Client: The site holds the target's only tryptophan, on a helix beside a beta strand. The target is a nucleotidyltransferase domain-containing protein from Bacillales, and the binder is a nanobody.

Target sequence: MQAVLLFGSRAHGDFNNLSDIDLAIKAPRISDKDWLLVTEQIENELDTLLKIDLVLYEQVSEELQRQINQCYQVLYSETSL

Starting nanobody: QVQLVESGGGLVRPGGSLRLSCAASGSISSINLMGWYRQAPGKQRELVARINSDGEAIYADSVKGRFTISRDNAKNAVYLQMNSLKPEDTAVYYCNAVVGKYHVRRYWGQGTQVTVSS

Backbone model:
């Protein structure tokens, strides 16, 4: 896992406590099996009833990638860039 | 957009059984996880059981041996067989689904009341 990015309304600052949580994970070498385990682990560990959008960055459309890149906050990264 | 509809809740005596059902409808891609959570008055919502697409299930310790989760992938449905019910099982039970392969979204049902009382 290279990075975890917050995107969407929470990254833009146009949100309230009921807004969705939009997370993008950068993990270019993750297998489909391991990605499924990650999604299960996140579901098990997040203590919230909010809707969660979880995105595997490298596998979604270029359009969604561009939207994420326009405005995001880094929650975790292996590197500072 | 995915909608989850629960059914099967009701009033039952201690030691009794109930079977909850939940069906997903709408624009359904692959459903990774389906499960059941419950919330008693004044308590936080807690996981009861969860099952992945391979049929591998996990259970809360408080229900192991009494509850069985199963799913029907063809119907996009999940079931909870609740045996040996106790008053502490009284709660609103919520269906949950985690949908999508690389853009994964979490959905909740409206809840169904289960009451275990003499």
């Amino acid at each position: 896992m290279q990075a975890v990015l917050l995107f969407g309304s929470r990254a833009h600052g146009d949100f309230n406590n009921l807004s969705d949580i939009d997370l993008a994970i950068k993990a270019p070498r993750i297998s489909d099996k391991d990605w499924l385990l990650v999604t299960e682990q996140i579901e098990n560990e997040l203590d919230t009833l909010l809707k969660i959008d979880l995105v595997l960055y490298e596998q979604v459309s270029e359009e969604l990638q561009r939207q994420i890149n326009q405005c995001y906050q880094v929650l975790y990264s292996e590197t500072s860039l | 957009q995915v909608q989850l509809v629960e059914s099967g809740g009701g009033l039952v005596r201690p030691g009794g059984s109930l079977r909850l059902s939940c069906a997903a409808s709408g624009s359904i891609s692959s459903i990774n996880l389906m499960g059941w959570y419950r919330q008693a008055p004044g308590k936080q919502r807690e996981l009861v059981a969860r099952i992945n697409s391979d049929g591998e299930a996990i259970y809360a310790d408080s229900v192991k041996g009494r509850f069985t989760i199963s799913r029907d992938n063809a119907k996009n449905a999940v079931y909870l067989q609740m045996n040996s019910l106790k008053p502490e099982d009284t709660a609103v039970y919520y269906c949950n689904a985690v949908v999508g392969k690389y853009h994964v979204r979490r959905y909740w049902g409206q809840g169904t009341q289960v009451t275990v009382s003499s």

How do they meet?

Consultant: Every structure and binding outcome here is a computer prediction, not a measurement. Numbering runs sequentially along each chain. The nanobody's CDR3 loop lies along the target strand, with Tyr102, Val104 and Arg106 making backbone hydrogen bonds to target Leu56, Leu54 and Ile52, respectively. Binder side chains also reach the helix carrying target Asp32, Trp35, Glu40 and Glu43.

Client: The first trial pairs p.Arg50Lys in CDR2 with p.Arg106Ile in CDR3. What happens?

Consultant: Predicted affinity increases, and both mutations are kept. Binder position 50 trades a hydrogen bond to target Asn44 for a salt bridge with Glu40. Ile106 gives up arginine's salt bridge to target Glu43 and its bond to the Thr48 backbone, but still rests against Glu43 and Ile52. This trial alone cannot divide the credit.

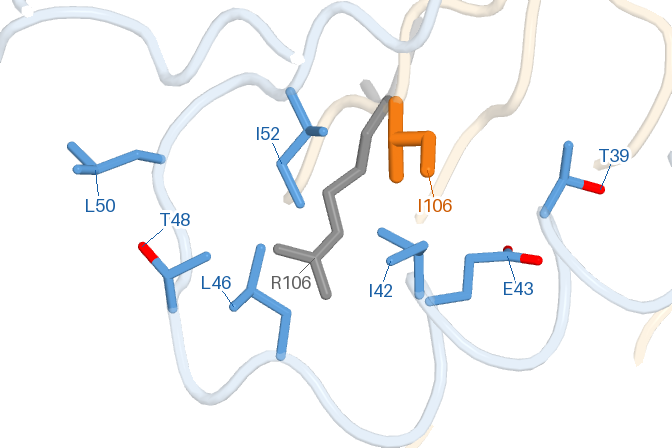
The mutation p.Arg106Ile near target Glu43, Thr48 and Ile52, with the old side chain gray, the new one orange and target residues blue. Throughout, dashed lines are the polar contacts of just the one model drawn; some don't hold up in repeat predictions, and the text doesn't count them.

Client: What about p.Tyr102Gly in CDR3?

Consultant: It decreases predicted affinity, so tyrosine stays. Glycine preserves the backbone bond to target Leu56 but loses the hydrogen bond to Asp32 and the packing against Asp32, Trp35, Leu56 and Gln59. Backbone pairing apparently cannot make up for the missing ring.

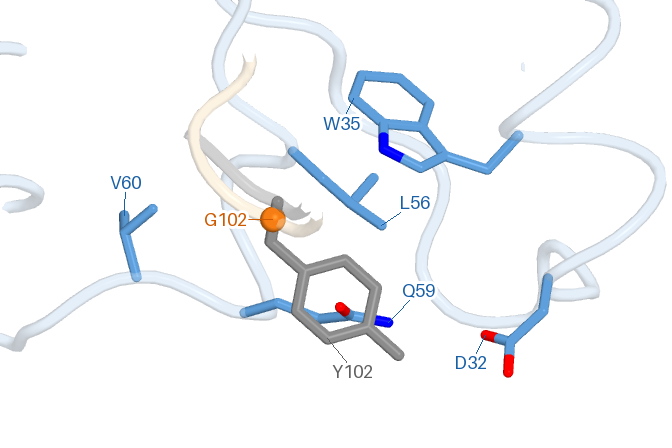
The mutation p.Tyr102Gly beside target Asp32, Trp35, Leu56 and Gln59.

Client: And changing CDR3 with p.His103Tyr, p.Arg105Gly, p.Ile106Lys and p.Tyr107Lys?

Consultant: Predicted affinity decreases sharply, and the set is dropped. Beforehand, binder His103 touches target Val55 and Leu64, Ile106 touches Glu43 and Ile52, and Arg105 and Tyr107 both lie against Lys51. The variant has no reliable placement, so neither its contacts nor the responsible mutation can be identified.

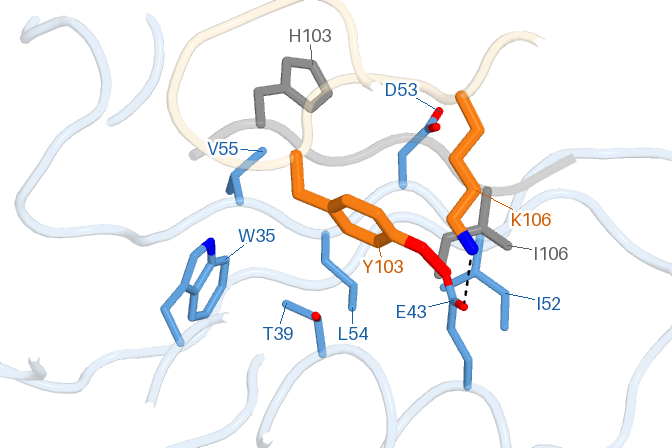
The mutations p.His103Tyr and p.Ile106Lys with target Glu43, Ile52 and Val55.

Client: How do p.Asn52Ser and p.Glu56Asp in CDR2 fare?

Consultant: Predicted affinity is essentially unchanged, and neither is adopted. These positions have no lasting contact with the target before or after. Elsewhere, binder Arg45 loses its bond to the target Glu43 backbone and Val104 leaves target Trp35, at no evident cost.

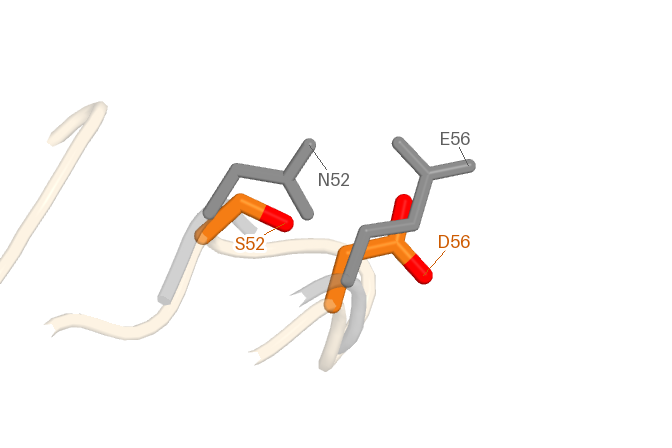
The mutations p.Asn52Ser and p.Glu56Asp, with no target residue near enough to draw.

Client: What does p.Ile58Thr, also in CDR2, do?

Consultant: It leaves predicted affinity about level and is not kept. Neither side chain engages the target steadily. Binder Val104 shifts its packing from target Leu54 to Thr39, seemingly an even exchange.

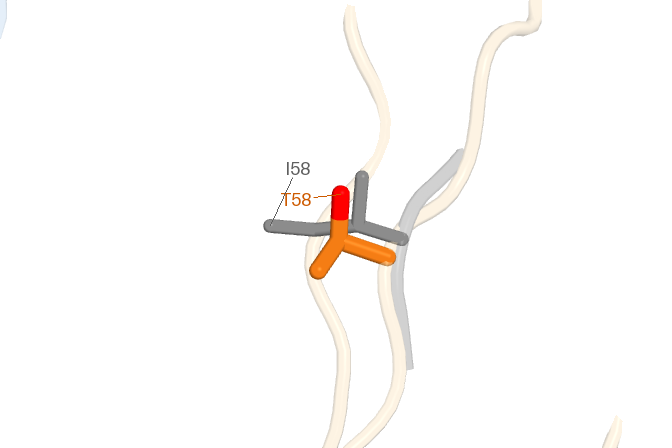
The mutation p.Ile58Thr, with no target residue in drawing range.

Client: Back in CDR3, what follows from p.Tyr107Asn?

Consultant: A decrease in predicted affinity, so Tyr107 remains. Its ring lies against target Lys51, which asparagine only grazes. An aromatic face can cover lysine's long hydrocarbon stem, and a small amide probably does this poorly. Binder Arg45 also swaps its bond to the target Glu43 backbone for contact with Leu49.

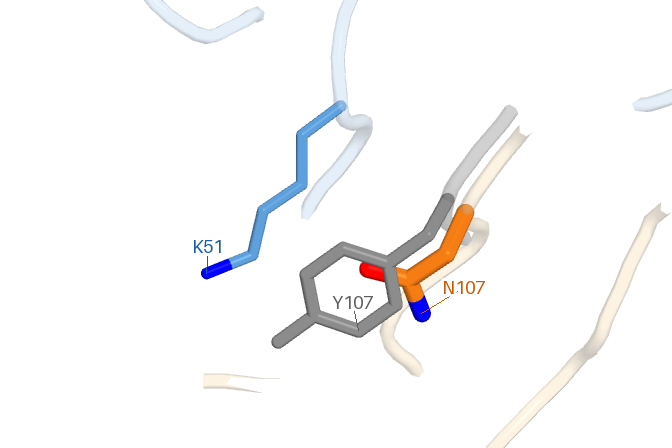
The mutation p.Tyr107Asn beside target Lys51.

Client: And p.Tyr107Pro at the same position?

Consultant: Here predicted affinity decreases greatly, and proline is rejected. No dependable binding arrangement emerges. Proline removes the ring that covers target Lys51 and constrains the backbone next to the paired strand, which may be why it does more harm than asparagine.

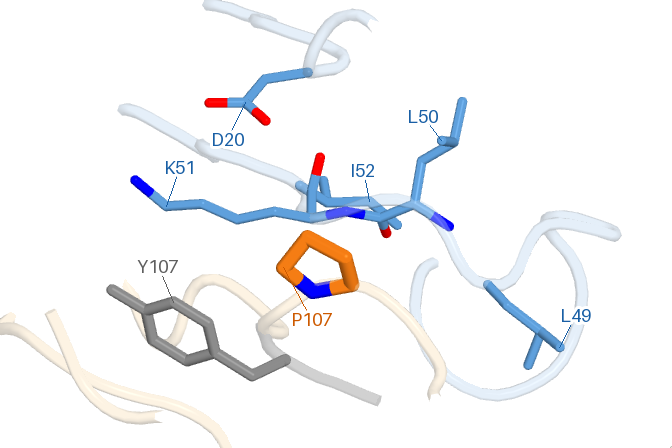
The mutation p.Tyr107Pro, laid onto the earlier design's pose, near target Leu49, Lys51 and Ile52.

Client: Suppose p.Leu33Ile in CDR1 comes with p.Lys50Arg, p.Asn52Ser and p.Ile106Tyr?

Consultant: Predicted affinity decreases against the best design so far, and none is retained. Binder Ile33 just brushes target Glu43, Arg50 forms salt bridges with Glu40 and Glu43, and Ser52 makes no stable contact. Tyr106 keeps isoleucine's contacts and adds target Ile42, Leu54 and a bond to the Thr39 backbone, while binder Arg45 loses its bond to Glu43. The contacts are mostly gains and do not explain the result.

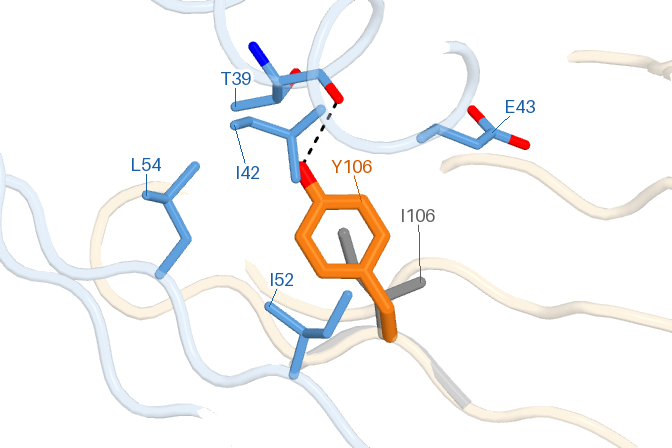
The mutation p.Ile106Tyr among target Thr39, Ile42, Glu43, Ile52 and Leu54.

Client: What about p.Leu33Thr alone?

Consultant: Predicted affinity increases, and Thr33 joins the best design so far. Neither residue holds a steady target contact. Binder Arg45 even loses its bond to the target Glu43 backbone, and Val104 its packing against Trp35 and Leu54. A smaller, more polar residue might suit this part of CDR1, but the contacts offer no explanation.

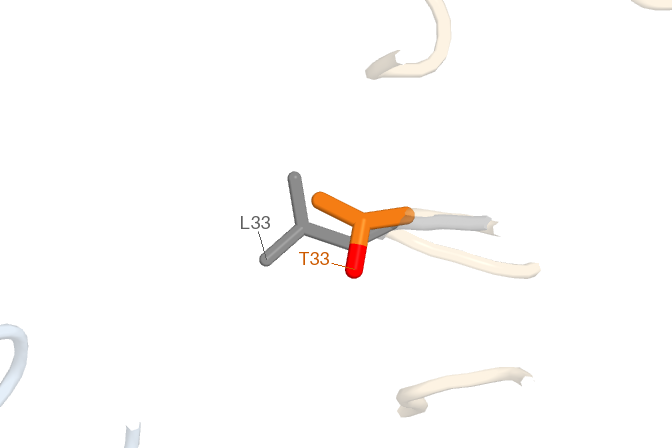
The mutation p.Leu33Thr, with no target residue close enough to show.

Client: How does p.His103Leu in CDR3 turn out?

Consultant: With leucine, predicted affinity decreases, so histidine stays. His103 sits against target Val55 and Leu64, whereas leucine only skims those two, Leu54 and Val60. Binder Arg105 also stops packing against target Lys51, leaving their like charges close together. Shape may count for more than hydrophobicity on this patch.

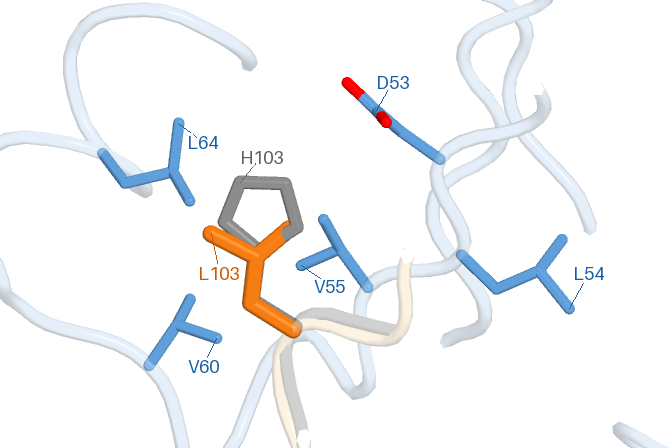
The mutation p.His103Leu near target Leu54, Val55, Val60 and Leu64.

Client: And p.Lys101Pro, in the same loop?

Consultant: Predicted affinity decreases, and Lys101 is retained. Proline keeps the backbone hydrogen bond to target Trp35 but cannot form lysine's salt bridge with Asp32. Binder Val104 regains contact with target Trp35 and Leu54, yet the lost charge pair, or proline's rigidity, seems to outweigh that.

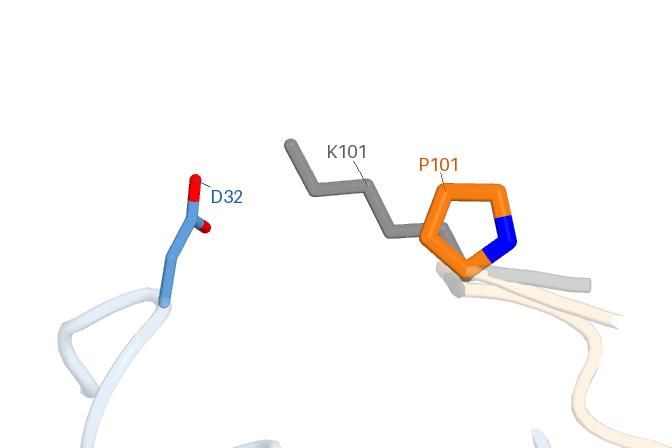
The mutation p.Lys101Pro beside target Asp32.

Client: What comes of p.His103Arg with p.Ile106Asp?

Consultant: A large decrease in predicted affinity, and both are discarded. The variant cannot be placed on the target with confidence. Aspartate would put a negative charge where isoleucine meets target Glu43 and Ile52, so repulsion is plausible, though replacing the histidine beside target Val55 could also contribute.

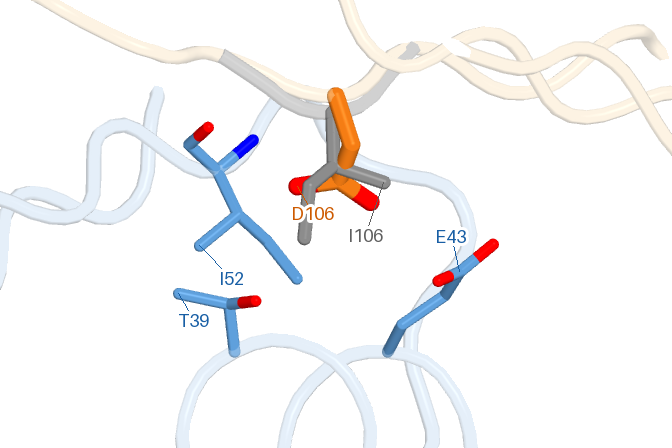
The mutation p.Ile106Asp, overlaid on the earlier design's pose, with target Thr39, Glu43 and Ile52.

Client: How about p.Ile28Val, p.Ile58Thr, p.Val98Asn and p.Arg105Thr together?

Consultant: This combination increases predicted affinity, and all four carry forward. In CDR3, Val98 hardly reaches target Glu43, while Asn98 hydrogen bonds to both Thr39 and Glu43. Thr105 keeps the contact with target Lys51, bonds to Asp53 and removes a positive charge near that lysine. Binder positions 28 and 58 make no steady contact. Elsewhere, binder Asn32 gains target Leu36 and His103 loses Leu64, among other shifts. The new polar bonds are a plausible cause, but no mutation is isolated.

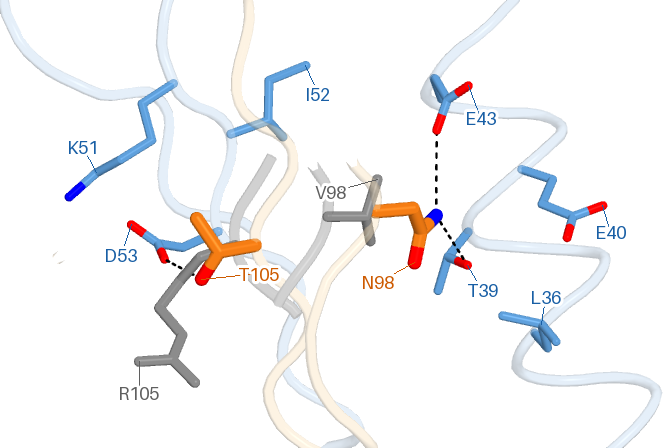
The mutations p.Arg105Thr and p.Val98Asn with target Thr39, Glu43, Lys51 and Asp53.

Client: What if p.Ile106Arg restores the starting residue?

Consultant: Predicted affinity decreases steeply, so Ile106 stays. Arginine keeps the packing and strand pairing, and adds a salt bridge to target Glu43 and a bond to its backbone. However, binder Tyr37 loses its hold on Glu43, and Asn32 leaves target Leu36. The long, charged side chain may disrupt its neighbours more than its salt bridge repays.

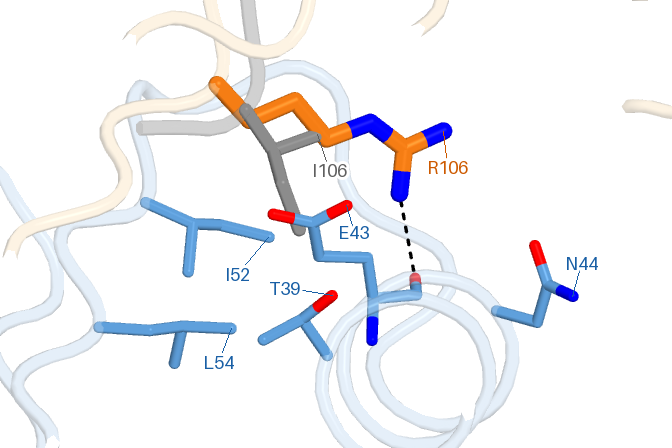
The mutation p.Ile106Arg among target Thr39, Glu43, Asn44 and Ile52.

Client: And p.Ile106His?

Consultant: The decrease in predicted affinity is again large, and isoleucine is kept. Histidine retains the old contacts, touches target Thr39 and hydrogen bonds to Glu43, but binder Asn98 loses its bond to Thr39 and Asn32 its contact with Leu36. My inference is that this spot between helix and strand prefers a compact, nonpolar side chain, which also fits the variants carrying lysine, tyrosine or aspartate.

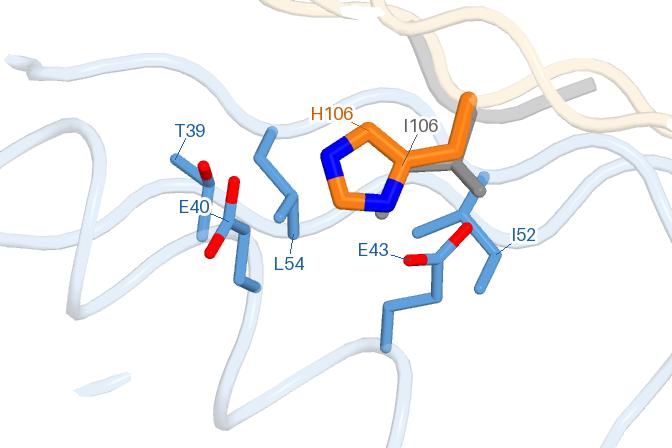
The mutation p.Ile106His among target Thr39, Glu43, Ile52 and Leu54.

Client: What happens with p.Lys50Pro, p.Lys101Asp, p.Val104Leu and p.Tyr107Ser?

Consultant: Predicted affinity decreases by a wide margin, and none is taken up. There is no trustworthy pose to inspect. The set removes the lysines that pair with target Glu40 and Asp32, enlarges the residue against Trp35 and Thr39, and takes the ring away from Lys51. Any of these could matter.

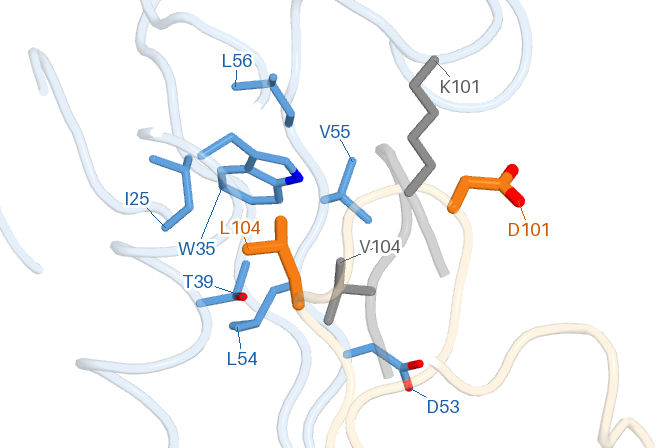
The mutations p.Val104Leu and p.Lys101Asp, laid onto the earlier design's pose, near target Trp35, Thr39 and Leu54.

Client: Which design is best overall?

Consultant: The one carrying p.Ile28Val, p.Leu33Thr, p.Arg50Lys, p.Ile58Thr, p.Val98Asn, p.Arg105Thr and p.Arg106Ile. Its predicted affinity is far above the starting design's, and its interface is modelled with confidence.

Its sequence: QVQLVESGGGLVRPGGSLRLSCAASGSVSSINTMGWYRQAPGKQRELVAKINSDGEATYADSVKGRFTISRDNAKNAVYLQMNSLKPEDTAVYYCNANVGKYHVTIYWGQGTQVTVSS

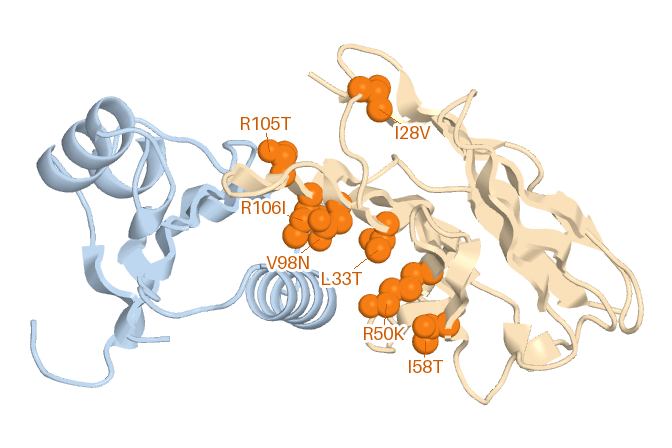
The whole final complex, with the target pale blue, the binder pale orange and side chains that differ from the start as orange spheres.

Client: So what does this target want from a binder?

Consultant: The predictions favor a CDR3 whose backbone pairs with target Leu56, Leu54 and Ile52 through positions 102, 104 and 106. Single mutations give the firmest support to the binder's Lys101 opposite Asp32, the Tyr102 ring by Leu56 and Gln59, His103 over Val55, nonpolar Ile106 against Glu43 and Ile52, and aromatic Tyr107 along Lys51. Thr33 is also favored, for unclear reasons.

With less certainty, since they arrive in combinations, the predictions favor Lys50 facing target Glu40 and small hydrogen-bonding residues at 98 and 105, facing Thr39, Glu43 and Asp53. From the framework, Tyr37 and Arg45 bond to target Glu43, while Tyr94 and Trp108 cover Leu49.

They disfavor charged or bulky polar residues at binder position 106, loss of the rings at 102, 103 and 107, and proline at 101 or 107. Even on this acidic helix, an added salt bridge can come with lower predicted affinity, so each new contact should be weighed against what its neighbours lose.